A minibinder for a DUF1488 protein from Leminorella

A phenylalanine on a strand, just after a short serine-glycine loop, is the most distinctive residue of this site. It belongs to the target, a DUF1488 domain-containing protein from Leminorella, and the binder is a 90-residue helical minibinder. All structures and outcomes here are computed, and none has been measured.

The target sequence, possibly one domain of the protein: MNQAILFSEGERWDENYSGVYVVAFVSGFQINCCVTRRFLMQRFADAGDPESCLSLFKRHRWDLEEELVARIEDQDFNADGWIVI

The starting binder: NEEEEEEEEGGLSKEEREEKKQLIIEAMAPIVKILLEDPDLSPKIKEKLENAQNGLKIASSSSATLKQVRFITAYLINLLKQVEKELEQQ

Folding the sequences together gives this model.
């Protein structure tokens, strides 16, 4: 029923989408994901510079990965083939 | 969600599921190969095509599910739209 979805450990800042980039592995297939500063600001209020966004991602990783999983399962790829929230 | 669960748990035998997976992979793989050889596509598109090719290789394993192959198909459909857009700009 559920596909195996795992995320990379090496999250980094992405300048293009202004957010925290991670790679999702969907049964080994790679999907580019980004959690934008806008999403983090709306959710946690502390988001500002890239370092604060990375910190928020690390602290709330489980919840943020759950959001990404939902979008991946909906196949909600943007025009670049990324999952961006 | 009766019809979608039917496909996942339906009356298809293991042999029938494997046949459907291979049919889909056989249809998609030549498309990716042709596009990888096209000199007019950007390196960014080529990277995505290489990812798709790797995904198809993974999906060709006997342990891959039909749902996994369908996911890669959705990725490829989105990528083909990107290819079309890039070629239209020439």
């Amino acid at each position: 029923m559920n596909q195996a979805i795992l995320f990379s450990e090496g999250e980094r800042w992405d300048e293009n989408y202004s957010g925290v980039y991670v790679v999702a592995f969907v049964s080994g297939f790679q999907i580019n994901c980004c959690v934008t500063r806008r999403f983090l600001m709306q959710r946690f209020a502390d988001a500002g510079d890239p370092e604060s966004c990375l910190s928020l991602f690390k602290r709330h990783r489980w919840d943020l990965e759950e959001e990404l999983v939902a979008r991946i399962e909906d196949q909600d790829f943007n025009a670049d083939g990324w999952i961006v929230i | 969600n009766e019809e979608e669960e039917e496909e996942e748990e339906g009356g298809l035998s293991k042999e029938e599921r494997e046949e459907k997976k291979q049919l889909i992979i056989e249809a998609m793989a030549p498309i990716v190969k042709i596009l990888l050889e096209d000199p007019d596509l950007s390196p960014k598109i080529k990277e995505k095509l290489e990812n798709a090719q790797n995904g198809l290789k993974i999906a060709s394993s006997s342990s891959a599910t039909l749902k996994q192959v369908r996911f890669i198909t959705a990725y490829l459909i989105n990528l083909l739209k990107q290819v079309e857009k890039e070629l239209e700009q020439q």

That phenylalanine is F29. From its second helix the binder brings K48, N51 and I58 to the target's D80, F29 and G28, respectively. From its third helix, I72 rests on F29, while F71 and Y75 cover a hydrophobic patch that includes the target's F29, I31 and F77. Farther along, the binder's N78 and Q82 hydrogen-bond to the backbone of the target loop running from F77 to G81. Mutations always refer to the binder, and each variant is compared with the reference, the best design so far.

We begin with S63N, at a loop serine that has no steady contact with the target. The predicted binding verdict is steady, so the reference stays. The asparagine only grazes the target's M1, and the binder's N51 adds a contact with the target's Q30. Swapping small polar residues at the rim probably changes too little to matter.

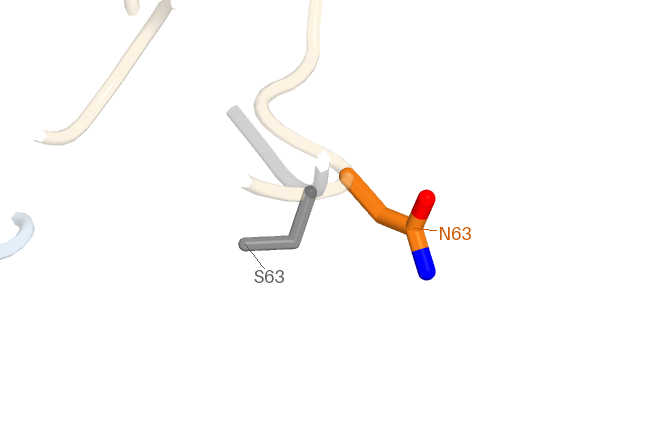
S63N in close-up, with the old side chain gray and the new one orange; target residues, blue in these views, are too distant to be drawn here. The close-ups each come from a single predicted structure, whose polar contacts are dashed; the description keeps to bonds found in a majority of the models.

The next variant combines I58M and Q68S. In the second helix, I58 lies against the target's G28, and in the third, Q68 hydrogen-bonds to the target's S27. Here is what the pair does: it lowers predicted affinity, and is dropped. The binder can no longer be placed reliably, so there are no new contacts to read. Both mutations face the same small loop, and either could be responsible.

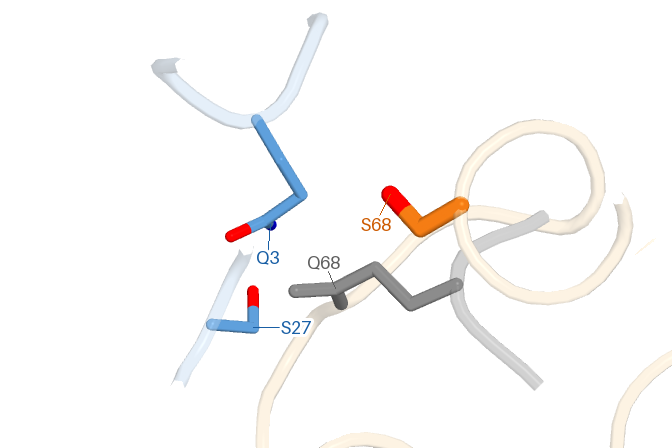
Q68S, shown with the target's Q3 and S27.

N54H in the second helix comes with S62T in the following loop, and neither old residue touches the target steadily. Relative to the reference, they seem to favor the modelled complex, and both are carried forward. H54 brushes the target's G28, while T62 still has no steady partner. The binder's K67 gains a salt bridge to the target's E73 and its N51 reaches the target's Q30, though F71 lets go of the target's Q75. The benefit may be partly indirect.

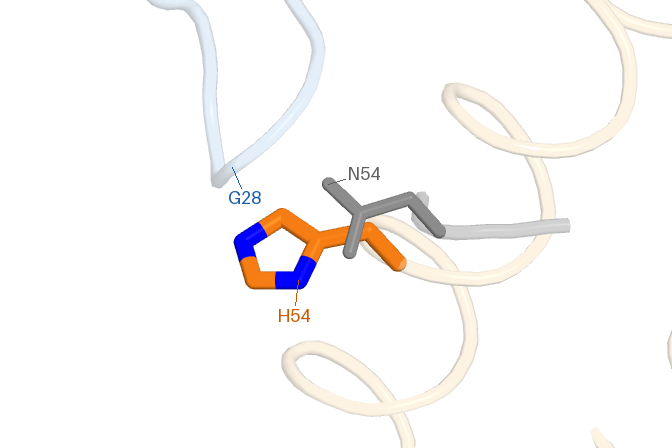
N54H beside the target's G28.

N78L and Q82K alter the far end of the third helix, where the binder's N78 hydrogen-bonds to the backbone of the target's own N78, and Q82 rests on the target's A79 and D80. Predicted binding worsens sharply, and the pair is discarded. No dependable docked position emerges. Both amides facing this loop have gone together, so we cannot tell which mutation does the damage.

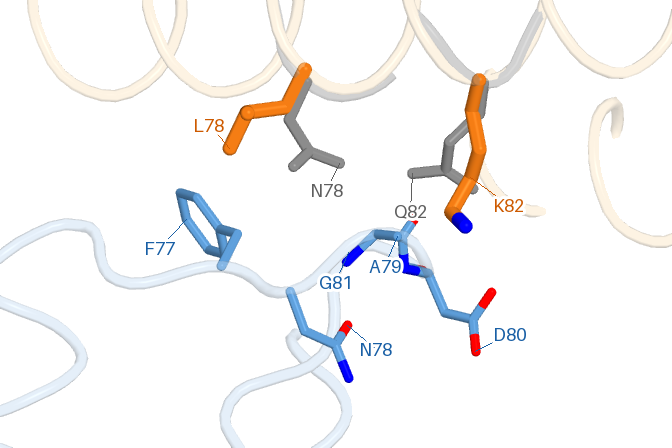
N78L and Q82K laid onto the earlier design's pose, with target residues F77 through G81.

K48H is paired with N78W. The binder's K48 and N78 hydrogen-bond to the backbone of the target's D80 and N78, respectively. These mutations lower predicted affinity greatly, and the reference stands. Again the binder's placement is uncertain. Tryptophan may be too bulky beside the loop, or the shorter histidine may be a poor substitute for lysine.

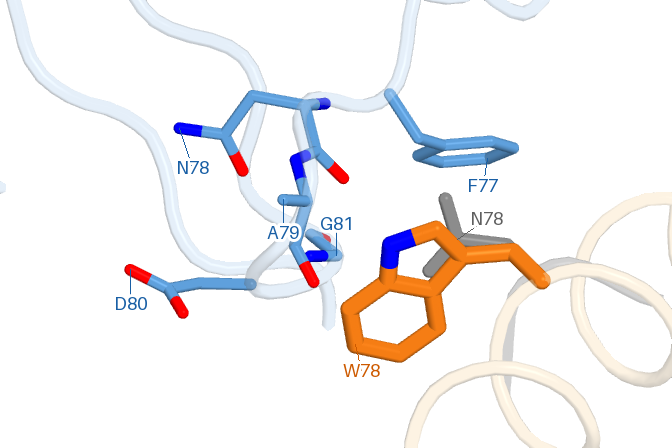
N78W laid onto the earlier design's pose, with target residues F77 through G81.

K67D and R70N both sit in the third helix. K67 forms the salt bridge with the target's E73, while R70 just reaches the target's Q75. Relative to the reference, the pair is predicted to disfavor the complex strongly, and is rejected. There is no trustworthy arrangement to inspect. An aspartate facing a glutamate would turn attraction into repulsion, a plausible cause, although R70N may contribute.

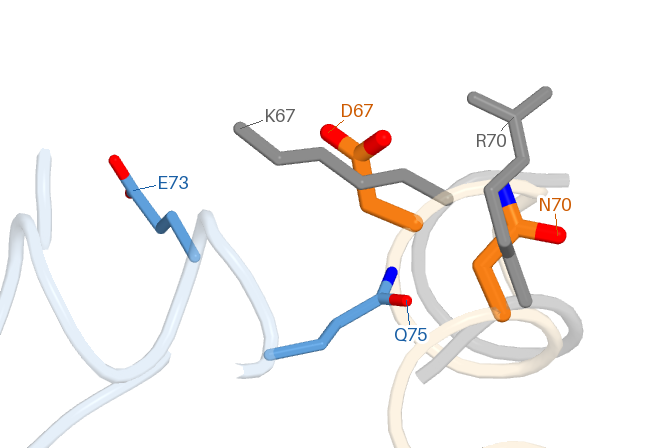
K67D and R70N, with the target's E73 and Q75.

L56V and R70K are conservative mutations of residues that only skim the target, L56 at F29 and R70 at Q75. The computed verdict is weaker binding, so neither is kept. V56 has no steady contact, and K70 still skims Q75. The binder's I58 and F71 pick up contacts, but K67 loses its salt bridge and I72 leaves the target's F29. Small changes at the edge may have shifted more useful residues.

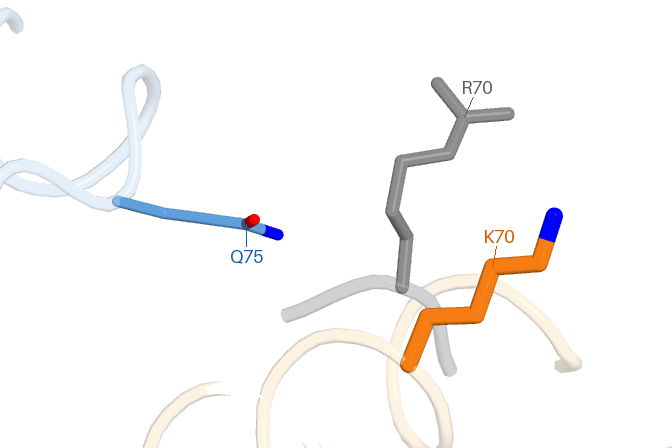
R70K near the target's Q75.

F71I acts alone in the middle of the third helix, where the phenylalanine touches the target's V26, F29, I31, I72 and F77. It raises predicted affinity greatly, and this variant becomes the reference. Of those partners, isoleucine keeps only the target's I72. Meanwhile the binder's I58 settles against the target's S27 and its Q68 against the target's V26, though Y75 leaves the target's I31. Perhaps the ring held the helices slightly off the surface, and a smaller hydrophobic residue lets them seat better. Touching more residues does not guarantee a better fit.

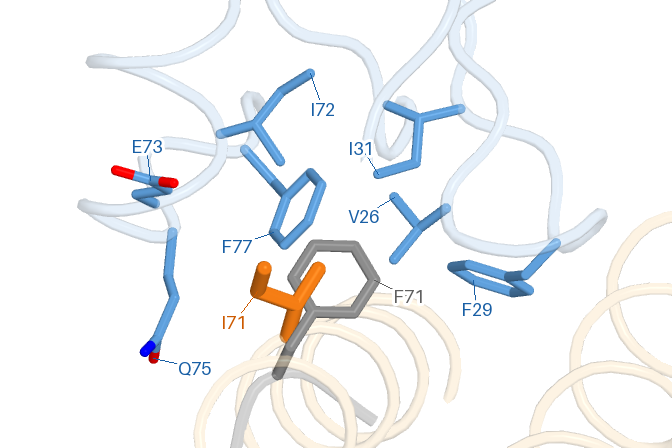
F71I among the target's V26, F29, I31, I72, E73, Q75 and F77.

N51Y and A74Y put a tyrosine on each contacting helix. N51 lies against the target's F29 and Q30 and hydrogen-bonds to the Q30 backbone, while A74 sits against the target's Q75 and F77. The pair is predicted to disfavor complex formation heavily, and is set aside. Y51 retains F29 and the hydrogen bond but otherwise loses touch with Q30, and Y74 retains only Q75. One or both rigid rings may fit poorly here.

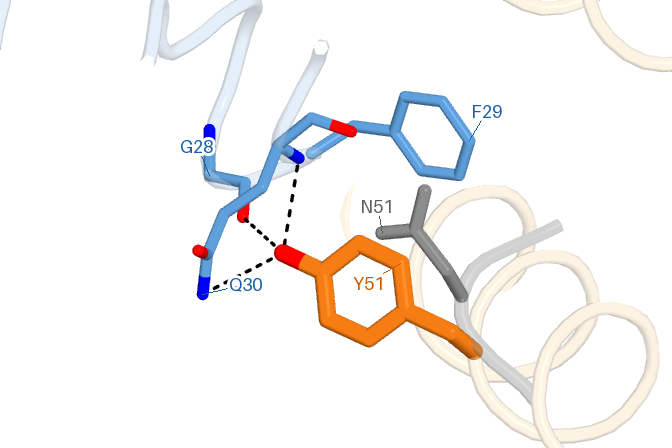
N51Y with the target's G28, F29 and Q30.

A74M and Y75F change neighbors on the third helix. Both old residues touch the target's F77, with A74 also meeting Q75 and Y75 meeting F29. Predicted binding holds about steady, and the reference is unchanged. M74 keeps alanine's partners, and F75 keeps tyrosine's while adding the target's I31. Elsewhere gains and losses mix, including loss of the hydrogen bond from Q68 to the target's S27. In this pairing, a flexible side chain seems tolerable at 74 and the hydroxyl at 75 dispensable.

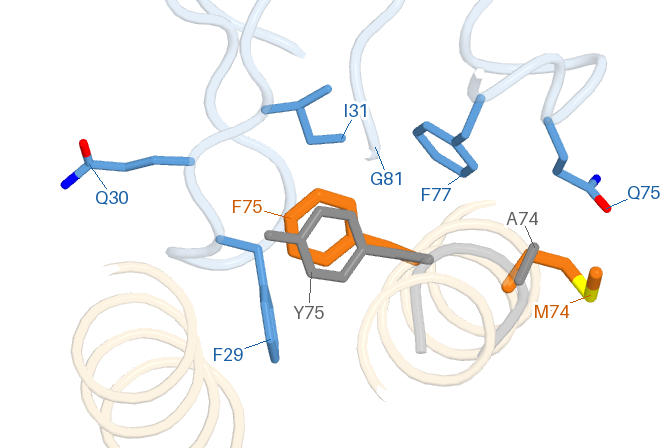
Y75F and A74M, with the target's F29, Q30, I31, Q75, F77 and G81.

N51L and Q82R replace two amides. N51 holds the target's F29 and Q30, and Q82 rests on the target's A79 and D80, hydrogen-bonding to the D80 backbone. The effect is lower predicted affinity, so both are dropped. L51 merely brushes Q30, and its side chain cannot hydrogen-bond. R82 keeps D80 but loses A79, and the binder's K48 loses its own bond to D80. Weaker anchoring at either spot could explain the result.

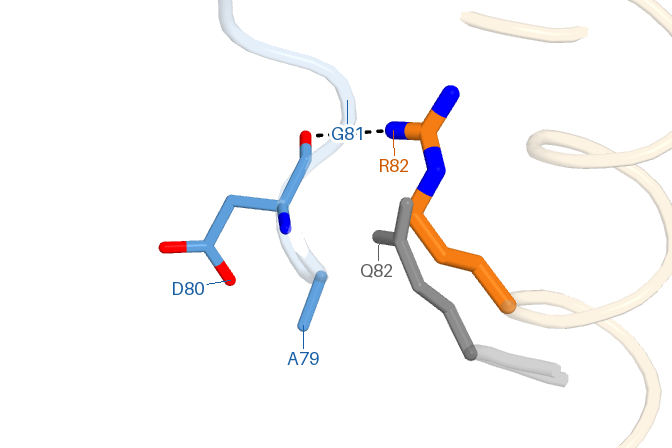
Q82R with the target's A79, D80 and G81.

Next come Y75M and N78S. Y75 covers the target's F29 and F77, and the binder's N78 now hydrogen-bonds to the backbone of the target's N78 and G81. Relative to the reference, the pair seems to disfavor the modelled complex, and is not kept. M75 retains both partners and adds the target's I31, but S78 makes only glancing contact with the loop. Serine may leave that space underfilled, or methionine may suit the aromatic patch less than a ring does.

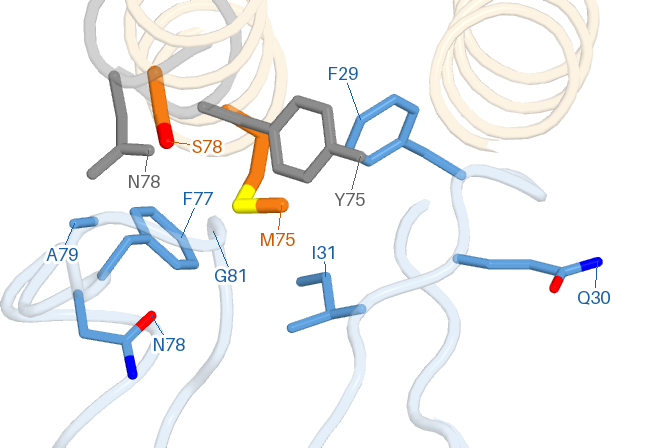
Y75M and N78S, with the target's F29, Q30, I31, F77, N78, A79 and G81.

K48R and A74T change the lysine bonded to the target's D80 backbone and the alanine against its Q75 and F77. The predicted verdict is much weaker binding, and the reference stays. Yet R48 keeps its bond, and T74 keeps its partners and adds a hydrogen bond to Q75. The binder's Q82 does stop resting on the target's A79 and D80, and threonine is less comfortable in a helix than alanine, but the contacts do not readily explain so large a drop.

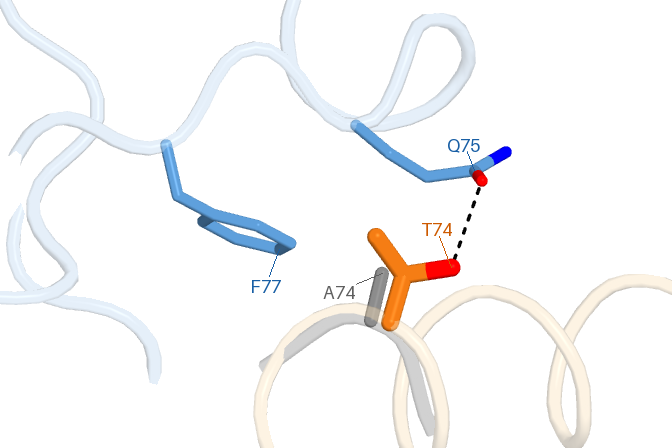
A74T with the target's Q75 and F77.

Q82N shortens by one methylene the side chain that rests on the target's A79 and D80 and bonds to the D80 backbone. This alone lowers predicted affinity sharply, and is rejected. N82 bonds to the A79 backbone instead and loses D80. The binder's K48 gains a salt bridge to D80, evidently without compensating, and its N51 loosens from the target's Q30. Glutamine's reach probably helps it meet this loop without displacing the rest of the binder.

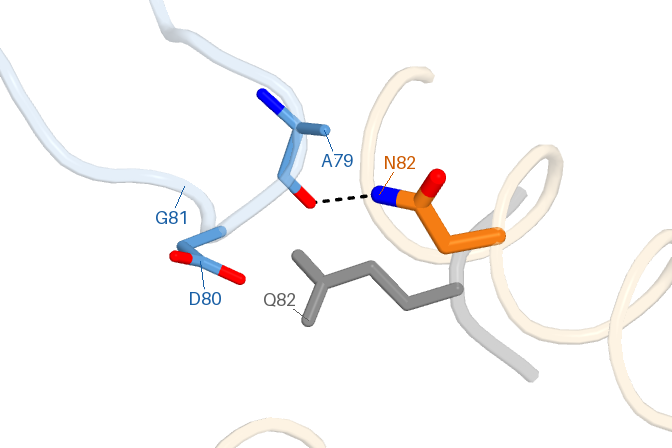
Q82N with the target's A79, D80 and G81.

A52V and N78V introduce a valine into each contacting helix. A52 grazes the target's F29, and the binder's N78 bonds to the backbone of the target's N78 and G81. Together they are predicted to favor complex formation, and both enter the reference. V52 still only grazes F29, while V78 trades the hydrogen bonds for nonpolar contact with the target's A79. The binder's I71 and Y75 gain the target's F77 and G81, respectively, although K48 loses its bond to D80. Compact hydrophobic packing may serve as well as polar bonding here, but neither valine is tested alone.

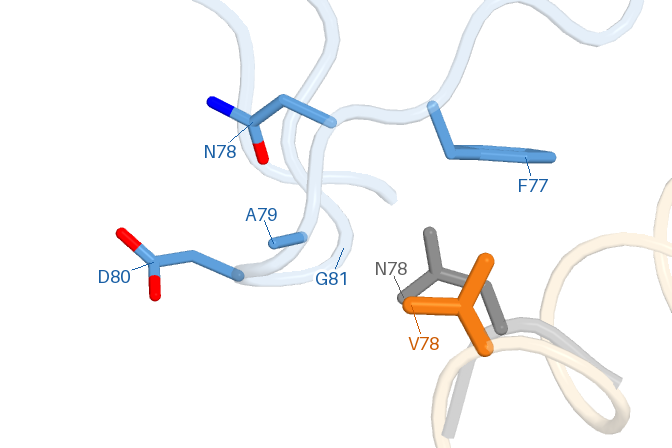
N78V with target residues F77 through G81.

A59S accompanies Q68A. A59, in the second helix, has no steady target contact, whereas Q68 touches the target's A4 and V26 and hydrogen-bonds to its S27. The predicted binding verdict is an improvement, and both are carried forward. S59 brushes S27, and A68 meets the target's Q3. The binder's T65 now also nestles against Q3, hydrogen-bonding through both backbone and side chain. Removing the long glutamine may make room for the target's N-terminus. It also suggests that the lost S27 bond alone does not explain the earlier result for I58M with Q68S.

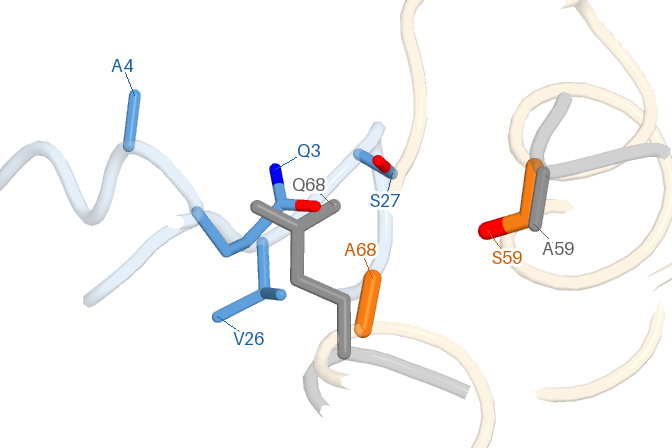
Q68A and A59S, with the target's Q3, A4, V26 and S27.

T65K and A68L change that same corner, where T65 touches the target's M1 and bonds to its Q3, and A68 also rests on Q3. They lower predicted affinity greatly and are discarded. The binder has no reliable position on the target. Both replacements are larger and may crowd the N-terminus, and lysine also removes threonine's hydroxyl.

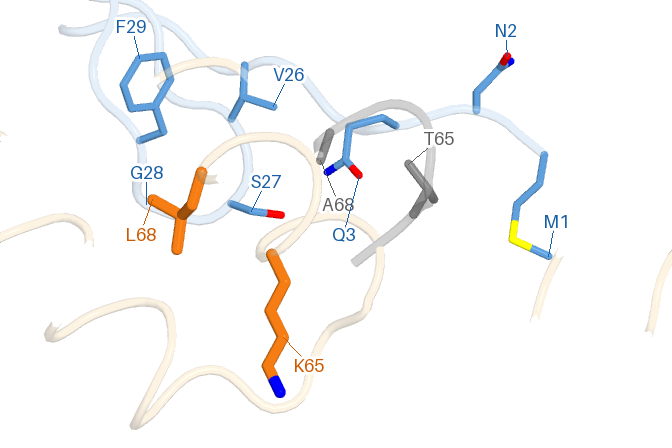
T65K and A68L laid onto the earlier design's pose, with the target's M1 through Q3 and V26 through F29.

E7Y is combined with I58Y. E7, in the binder's N-terminal loop, has no steady target contact, while I58 lies against the target's S27. Relative to the reference, the pair strongly disfavors the predicted complex, and is dropped. How it would dock is unclear. A large ring against the short target loop is the likelier problem, though E7Y cannot be ruled out.

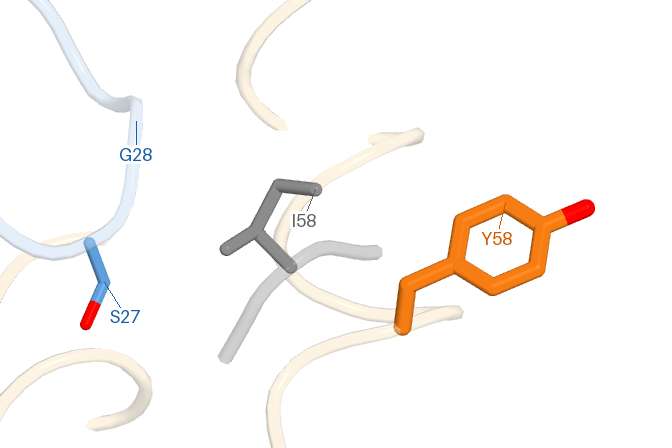
I58Y laid onto the earlier design's pose, with the target's S27 and G28.

A64E and A74P replace a loop alanine that skims the target's Q3 and S27 and the helical alanine against its Q75 and F77. Predicted binding worsens greatly, and the reference stands. E64 gains a hydrogen bond to S27, but P74 loses F77 and the binder's T65 loses its hold on Q3. Proline, which lacks a backbone amide hydrogen, may distort the helix, and glutamate may disturb the loop carrying T65.

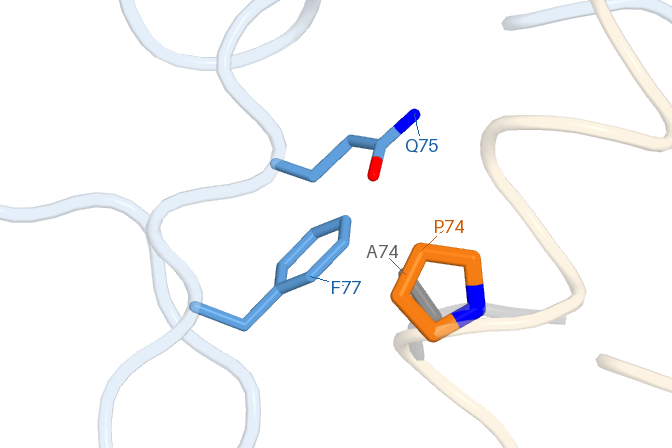
A74P with the target's Q75 and F77.

The best design overall is the one reached with A59S and Q68A, which also carries A52V, N54H, S62T, F71I and N78V. It is predicted to bind far better than the start, and its modelled interface is a confident one.

Its sequence: NEEEEEEEEGGLSKEEREEKKQLIIEAMAPIVKILLEDPDLSPKIKEKLENVQHGLKISSSTSATLKAVRIITAYLIVLLKQVEKELEQQ

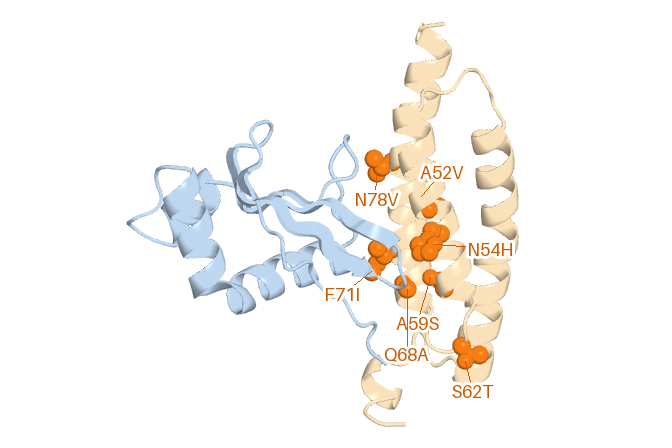
The whole final complex, with the target pale blue, the binder pale orange and the side chains that differ from the start as orange spheres.

For this target, the predictions favor a close-fitting hydrophobic center on the binder's third helix. The clearest lesson is isoleucine in place of phenylalanine at 71, against the target's I72 and F77. Around it, the binder's I72 meets the target's F29, and an aromatic residue at 75 spans F29 and F77. Alanine suits 74, with methionine tolerated alongside Y75F, and a compact valine at 78 fits against the target's A79.

Around that center, the predictions favor polar residues of the right reach: asparagine at 51 for the target's Q30 backbone, glutamine at 82 for the loop at A79 and D80, and lysine at 67 opposite E73. Threonine at 65 and a small residue at 68 accommodate the target's Q3, while the binder's H54 and I58 line the target's G28 and S27.

The predictions argue against shortening the binder's Q82. More tentatively, since these mutations come only in pairs, they argue against a negative charge at 67, proline at 74, larger residues at 65 and 68, and bulky rings at 51, 58, 74 or 78. Throughout, they favor a good overall fit above any single added hydrogen bond.